The target is a globin domain-containing protein from Lipomyces.

Target sequence: MAVADPITISLTTDEIALVQDSWAEATTPNAANGDEPATAIASILYNGLFSLHPELKELFDDINSQSASLGAVLGVAIGALSDIESITPALESLGKLHGRIPSVQPEHFDVVGKILIATLSDKFGEKWTLELQTPWVKVYAYVSGRIVASMLAVRDANV

Starting minibinder sequence: NKNFDQAKKYALDFIKQVKGGKMNEYEVYVLKFIVRAAVAFMKSDEEKKELRKQLSELMKKEGASKELYDEIMDVIDEDYKEKKAKQ

Predicted complex (target, then binder):
């Protein structure tokens, strides 16, 4: 990522509402498994990631707690969309922590993003439109981009 | 204060999900992320008192170590103090 092209996000008020409302609907307790709904979505993301990158399973002591972690990060970031810059330093701190895990690569975040979009597309069916997908892609790109940029910056400094 | 209430809910839910005993380093980092977000949206001393009280009660109930408890309370206190100093 070039220094002259900082990671930014531009969402209208309607786009913020679309993402926040759809996340709220997707995380409404459906009682199917008894898990927290954000954690259940994150579990699907990790299971999809491990299907494509099985070598990553060994990094996880407890996938349930890691799914809770990912679900919480997503939920907090989505809830903060109207003032996302206020949590950007915290996202960068998470990126630095990931930089200490050399087997984690930027492509893994891209895979998770694709699975997230596919999961939401499946949950919403015909209600999943380009108008809804576009802001979701922007949100995930911002969150993951801040984490990845910080992750890579720490690794480059240690080389 | 919708953003604060949501961040607080995520913090409480996360503590319940990770279960008592010792969080690993990654989980501690995530809890601190959530708590920092809650403080970032905090608008009043009353919200600080509310966050501290609810987290304190839940962490004690779930058997969090004194070290983890002190670390989270320090995050709340120091971030809020810095935020007020910038106003």
């Amino acid at each position: 990522m070039a220094v002259a092209d900082p990671i930014t996000i531009s969402l209208t008020t309607d786009e913020i509402a679309l993402v926040q409302d759809s996340w709220a609907e997707a995380t409404t307790p459906n009682a199917a498994n008894g898990d927290e709904p954000a954690t259940a979505i994150a579990s699907i993301l990790y299971n999809g990631l491990f299907s494509l990158h099985p070598e990553l399973k060994e990094l996880f002591d407890d996938i349930n707690s890691q799914s809770a972690s990912l679900g919480a990060v997503l939920g907090v970031a989505i809830g903060a969309l109207s003032d996302i810059e206020s949590i950007t330093p915290a996202l960068e701190s998470l990126g630095k922590l990931h930089g200490r895990i050399p087997s984690v690569q930027p492509e893994h975040f891209d895979v998770v993003g694709k699975i997230l979009i596919a999961t939401l597309s499946d949950k919403f069916g015909e209600k999943w439109t380009l108008e809804l997908q576009t802001p979701w892609v922007k949100v995930y790109a911002y969150v993951s981009g801040r984490i990845v940029a910080s992750m890579l910056a720490v690794r480059d400094a240690n080389v | 204060n919708k953003n604060f209430d949501q961040a607080k809910k995520y913090a409480l839910d996360f503590i319940k999900q990770v279960k008592g005993g010792k969080m690993n380093e990654y989980e501690v980092y995530v809890l601190k992320f959530i708590v920092r977000a809650a403080v970032a949206f905090m608008k009043s001393d009353e919200e600080k008192k509310e966050l501290r009280k609810q987290l304190s009660e839940l962490m004690k109930k779930e058997g969090a170590s004194k070290e983890l408890y002190d670390e989270i309370m320090d995050v709340i206190d120091e971030d809020y103090k810095e935020k007020k100093a910038k106003q």

All structures and binding effects below are computed estimates that would need confirming by experiment.

After p.Ala40Gly, the binder was predicted to hold the target far more loosely than the starting design, which remained the baseline. Ala40, in the binder's second helix, had only grazed the target's Ser86, and the mutant gave no reliable bound structure. So faint a contact hardly explained the loss, though glycine's flexibility may have weakened the helix here.

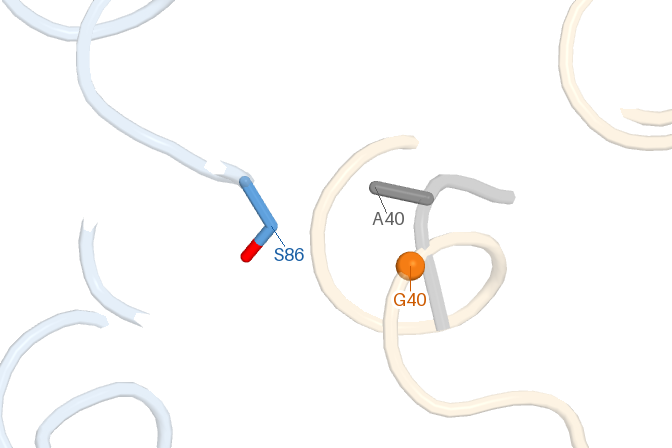
The p.Ala40Gly swap beside target Ser86, with the old side chain in gray, the new in orange and target residues in blue. Each close-up shows one of several predicted models, with close polar atoms joined by dashes; some don't hold up in repeat predictions, and the text doesn't count them.

For p.Ile34Trp, the predicted outcome was a large loss of affinity. Ile34, also in the second helix, had rested against the target's Ala72 and Val76. With tryptophan there, the binder could not be placed on the target with confidence, suggesting that the bulky indole had no room between the closely apposed helices.

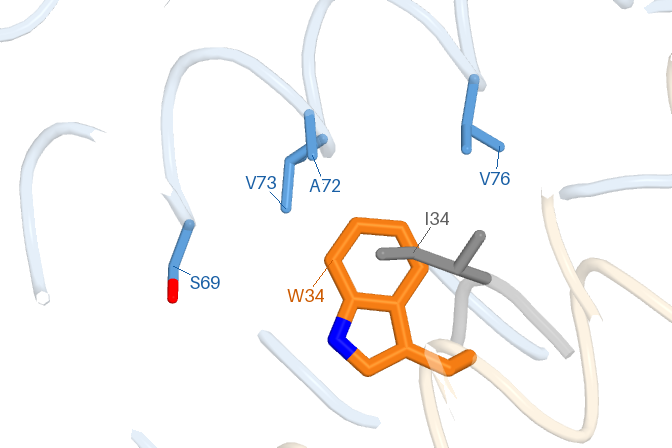
The p.Ile34Trp swap with target Ser69, Ala72, Val73 and Val76.

The p.Tyr29Gly mutant was classed as strongly affinity-enhancing in the predictions and became the baseline. Tyr29 had lain against the target's Ser93 and Leu97, whereas glycine only brushed Leu97. New contacts appeared elsewhere along the binder's second helix: Tyr26 reached target Ile101, Arg36 met Ala90, and Ala40 settled against Ser86. The tyrosine had perhaps been propping the helix away from the target, so that removing it allowed a closer fit.

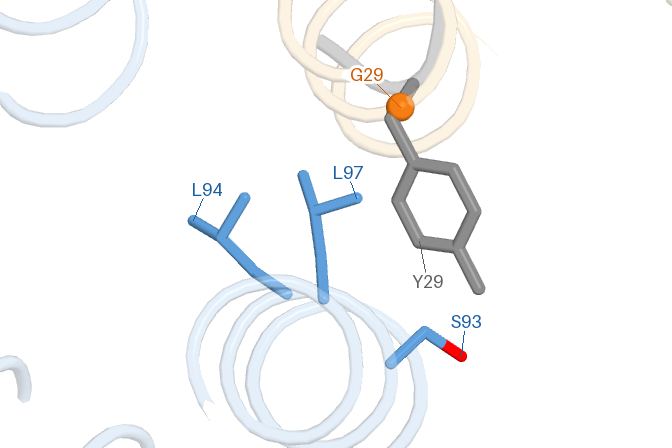
The p.Tyr29Gly swap with target Ser93, Leu94 and Leu97.

Against this baseline, p.Glu25Asp left predicted affinity about level and was not kept. Glu25, near the start of the second helix, had formed a salt bridge with the target's Arg100. Aspartate, with the same charge but one carbon less reach, lost the bridge and made only a glancing contact with Leu97. The ion pair apparently contributed little, as is common when water competes for both charges.

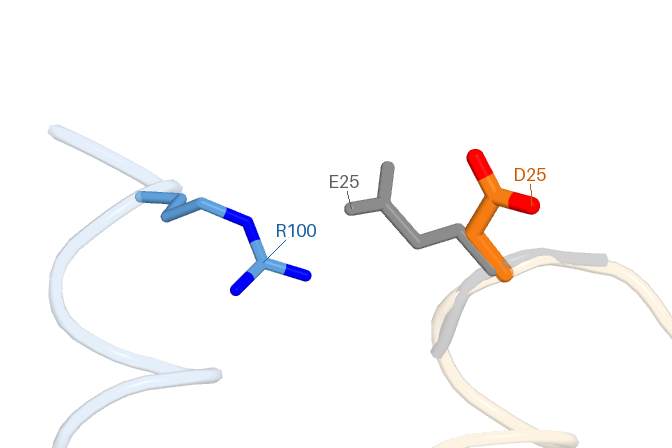
The p.Glu25Asp swap with target Arg100.

With p.Glu67Lys, the modelled binder held on about as tightly as the baseline, which stayed in place. Position 67 lay in the binder's fourth helix, and neither residue made a lasting contact with the target. That probably explained why even a charge reversal went unnoticed.

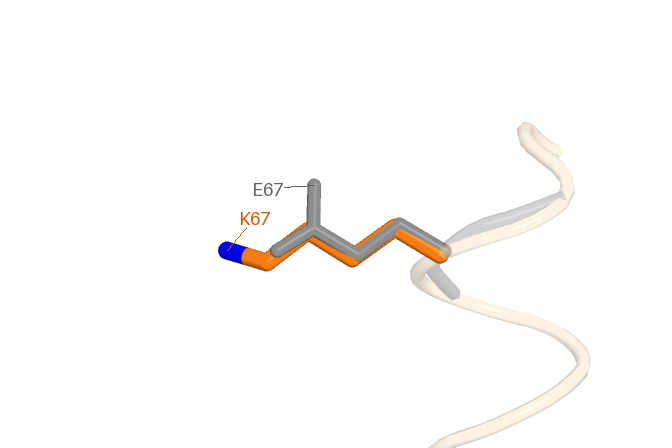
The p.Glu67Lys swap, with no target residue near enough to draw.

The prediction for p.Phe41Tyr was essentially no change in affinity, and the swap was set aside. Phe41, late in the second helix, had nestled against the target's Ala80, Asp83 and Ile87. Tyrosine kept these contacts, added Ser86 and formed a hydrogen bond to the backbone of Asp83. The shared ring seemed to be what counted, and the new bond may only have repaid the cost of taking a hydroxyl out of water.

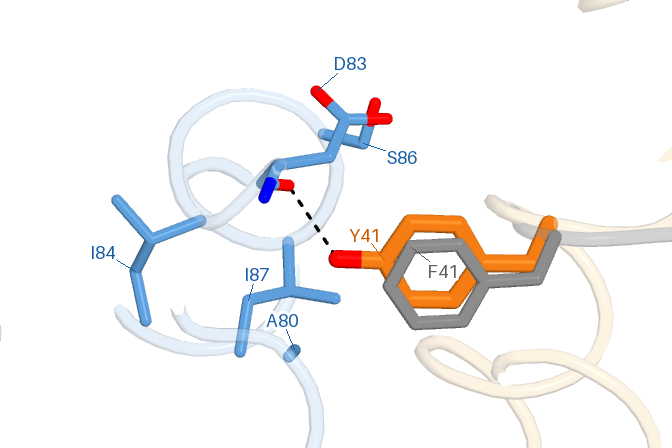
The p.Phe41Tyr swap with target Ala80, Asp83, Ile84, Ser86 and Ile87.

The p.Phe14Trp mutant was computed to be strongly affinity-reducing and was dropped. In the binder's first helix, tryptophan lay against the target's Ala68 and Ser69, just as phenylalanine had. Nearby, however, binder Gln17 lost both its contact with target Glu36 and its hydrogen bond to Thr39, while binder Asp13 no longer sat near Glu36. The larger ring may have nudged the first helix out of position, a cost that easing the repulsion between the two acids did not offset.

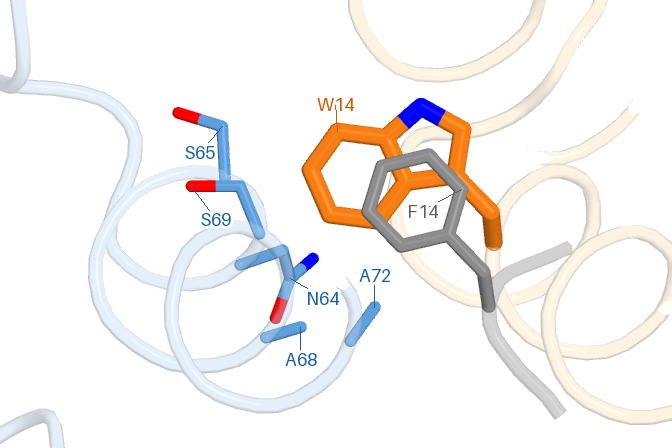
The p.Phe14Trp swap with target Asn64, Ser65, Ala68, Ser69 and Ala72.

Relative to the baseline, p.Asp13Glu kept computed affinity about where it was and was not adopted. Asp13, in the first helix, had placed a negative charge close to the target's Glu36, and glutamate did the same. Lengthening the side chain preserved the like-charge pairing, so the mutant did not test whether removing the charge would help.

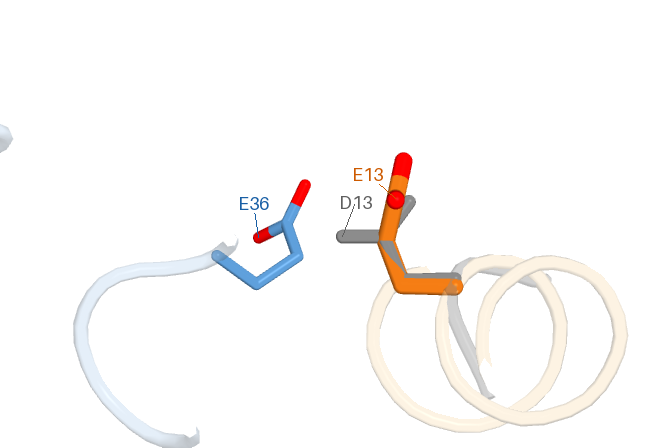
The p.Asp13Glu swap with target Glu36.

After p.Asn3Phe, the binder was expected to grip the target about as firmly as before, and the baseline stood. Asn3, near the binder's amino terminus, had skimmed the target's Gly79, Ser82 and Asp83. Phenylalanine made fuller contact with Gly79 and Ser82, but a glycine and a polar loop residue presumably offered the ring little hydrophobic surface to bury.

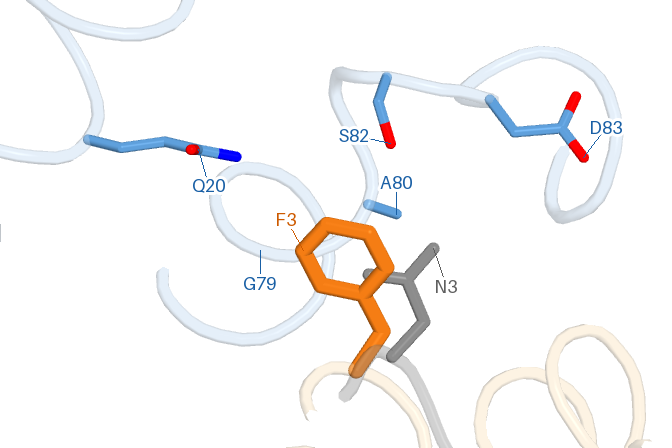
The p.Asn3Phe swap with target Gln20, Gly79, Ala80, Ser82 and Asp83.

For p.Ile34Ala, the predicted result was no appreciable change in affinity, so isoleucine stayed. Alanine gave up the second helix's contact with target Ala72 at this position and only just reached Val76. Elsewhere, binder Tyr10 lost its contact with Ala72, and binder Glu25 gained one with Leu97. Together with the tryptophan mutant, tested on the earlier baseline, this suggested that position 34 had a size limit but did not need filling.

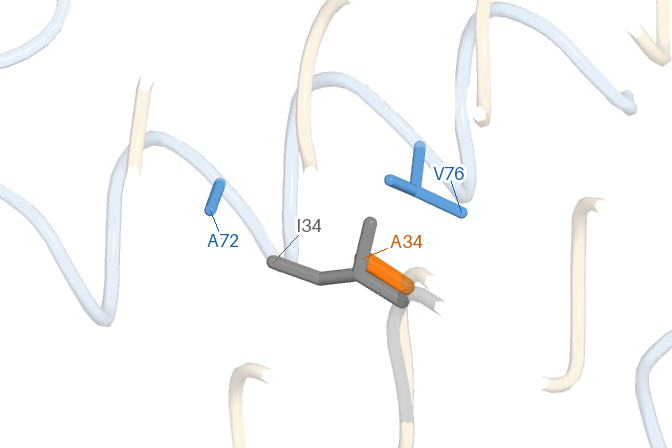
The p.Ile34Ala swap with target Ala72 and Val76.

The p.Val18Ile mutant was classed as affinity-neutral in the predictions and was not carried forward. Val18, in the loop after the binder's first helix, had leaned on the target's Ser65, and isoleucine did likewise. The extra carbon found no new partner, consistent with a small polar neighbour having little to offer a larger hydrophobic side chain.

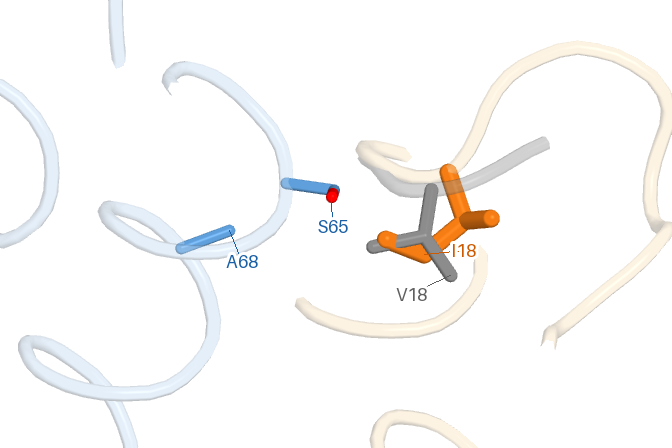
The p.Val18Ile swap with target Ser65 and Ala68.

Compared with the baseline, p.Tyr26Phe lowered predicted affinity and was discarded. Tyr26, early in the second helix, had contacted the target's Gln66, Leu97, His98 and Ile101 and formed a hydrogen bond with His98. Phenylalanine retained the contacts with Leu97 and His98 but lost the bond, along with Gln66 and Ile101. Since the residues differ only by a hydroxyl, that group appeared to anchor the ring in this partly polar site.

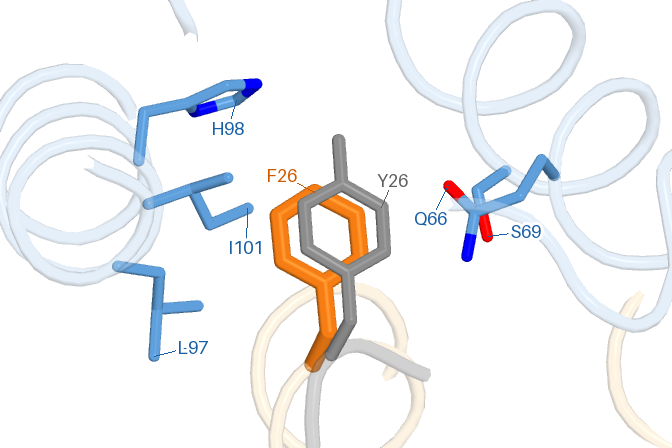
The p.Tyr26Phe swap with target Gln66, Ser69, Leu97, His98 and Ile101.

With p.Arg36Phe, the modelled binder held the target more loosely than the baseline, and arginine was retained. Arg36, midway along the second helix, had lain against target Ala90. Phenylalanine kept that contact and added Ile87, which binder Phe33 now also reached. However, binder Tyr26 lost target Ile101, Ala40 lost Ser86, and Phe41 lost Asp83. The first two of these contacts had arrived with p.Tyr29Gly, so the rigid ring may have partly undone a close fit that flexible arginine allowed.

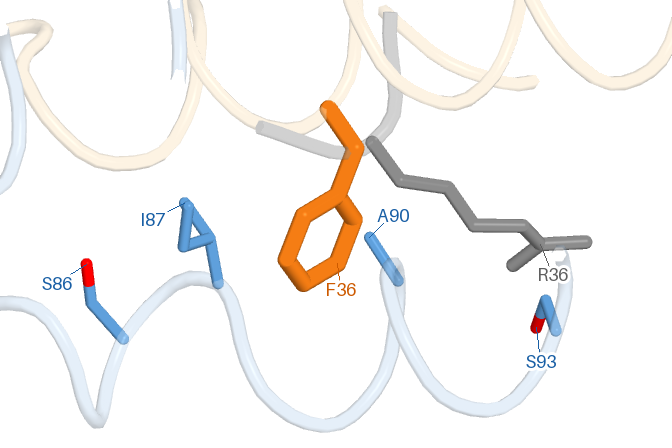
The p.Arg36Phe swap with target Ser86, Ile87, Ala90 and Ser93.

The predicted outcome of p.Gln6Asn was a gain of affinity, and this mutant became the baseline. Gln6, in the first helix, had lightly touched the target's Gly75 and Gly79. Asparagine did the same and also grazed Val76. These faint contacts did not explain the gain, although a shorter amide might sit more easily against a surface flattened by glycines.

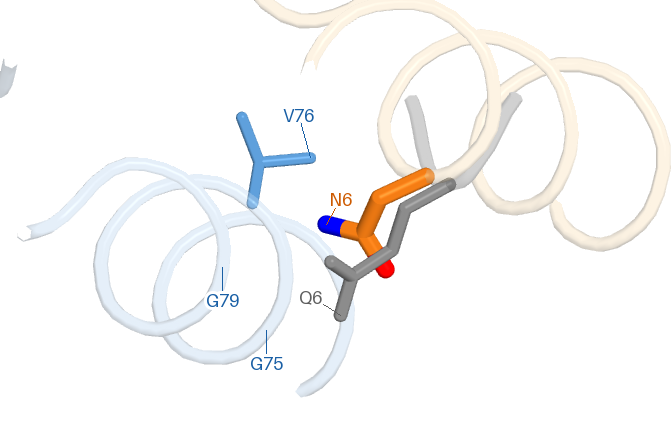
The p.Gln6Asn swap with target Gly75, Val76 and Gly79.

Against the updated baseline, p.Phe14Tyr left predicted affinity about the same and was not kept. Tyrosine preserved the first helix's contacts with target Ala68 and Ser69 and added a hydrogen bond to Ser69, without evident benefit. Given the earlier tryptophan result, the position seemed to accept a single ring, with or without a hydroxyl, but not a broader fused one.

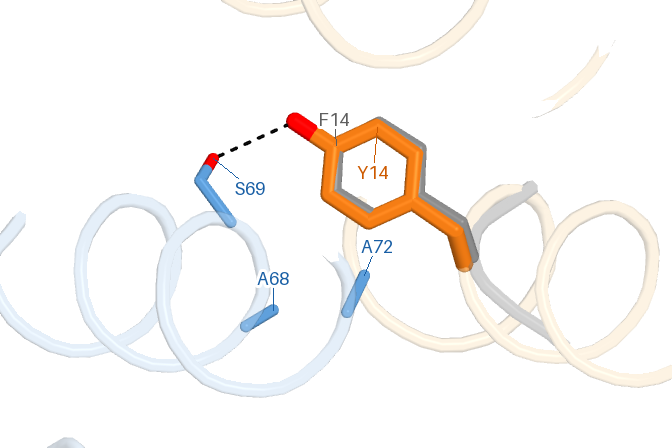
The p.Phe14Tyr swap with target Ala68, Ser69 and Ala72.

The best design overall carried p.Tyr29Gly and p.Gln6Asn. It was predicted to bind far better than the starting design, and its interface was modelled with confidence.

Final sequence: NKNFDNAKKYALDFIKQVKGGKMNEYEVGVLKFIVRAAVAFMKSDEEKKELRKQLSELMKKEGASKELYDEIMDVIDEDYKEKKAKQ

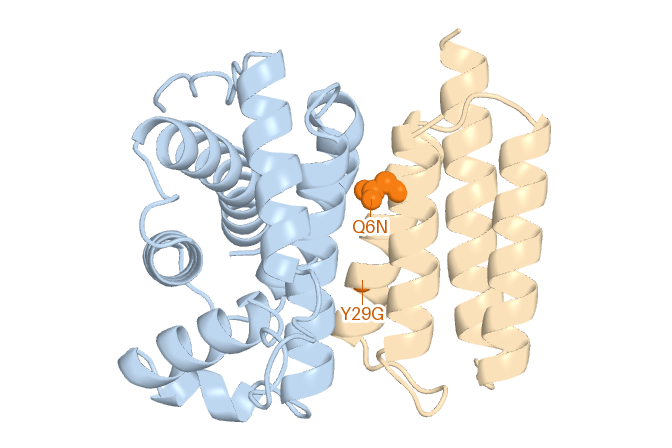
The final complex, with the target in pale blue, the binder in pale orange and the side chains that differ from the start as orange spheres.

Overall, the predictions favored a binder whose second helix lay close against the target. Its Phe33 occupied the hydrophobic patch of target Val73, Val76, Ala90, Leu91 and Leu94, while Tyr10 in the first helix covered Ala72, Gly75 and Val76 and hydrogen-bonded to Trp23. Binder Glu27 and Val30 added contacts with target Ser65 and Ser69, respectively. These four positions were never varied, so their importance was inferred from structure alone.

Among the binder positions tested, the predictions favored tyrosine at 26 for its bond to target His98, glycine over tyrosine at 29, asparagine over glutamine at 6, alanine over glycine at 40 and arginine over phenylalanine at 36. Phenylalanine or tyrosine served at 14 and 41, and isoleucine or alanine at 34. The swaps tried at 3, 13, 18, 25 and 67 made little difference. The main thing to avoid was excess bulk where the helices met, especially tryptophan at 14 or 34, and an added contact or hydrogen bond was not in itself enough to raise predicted affinity.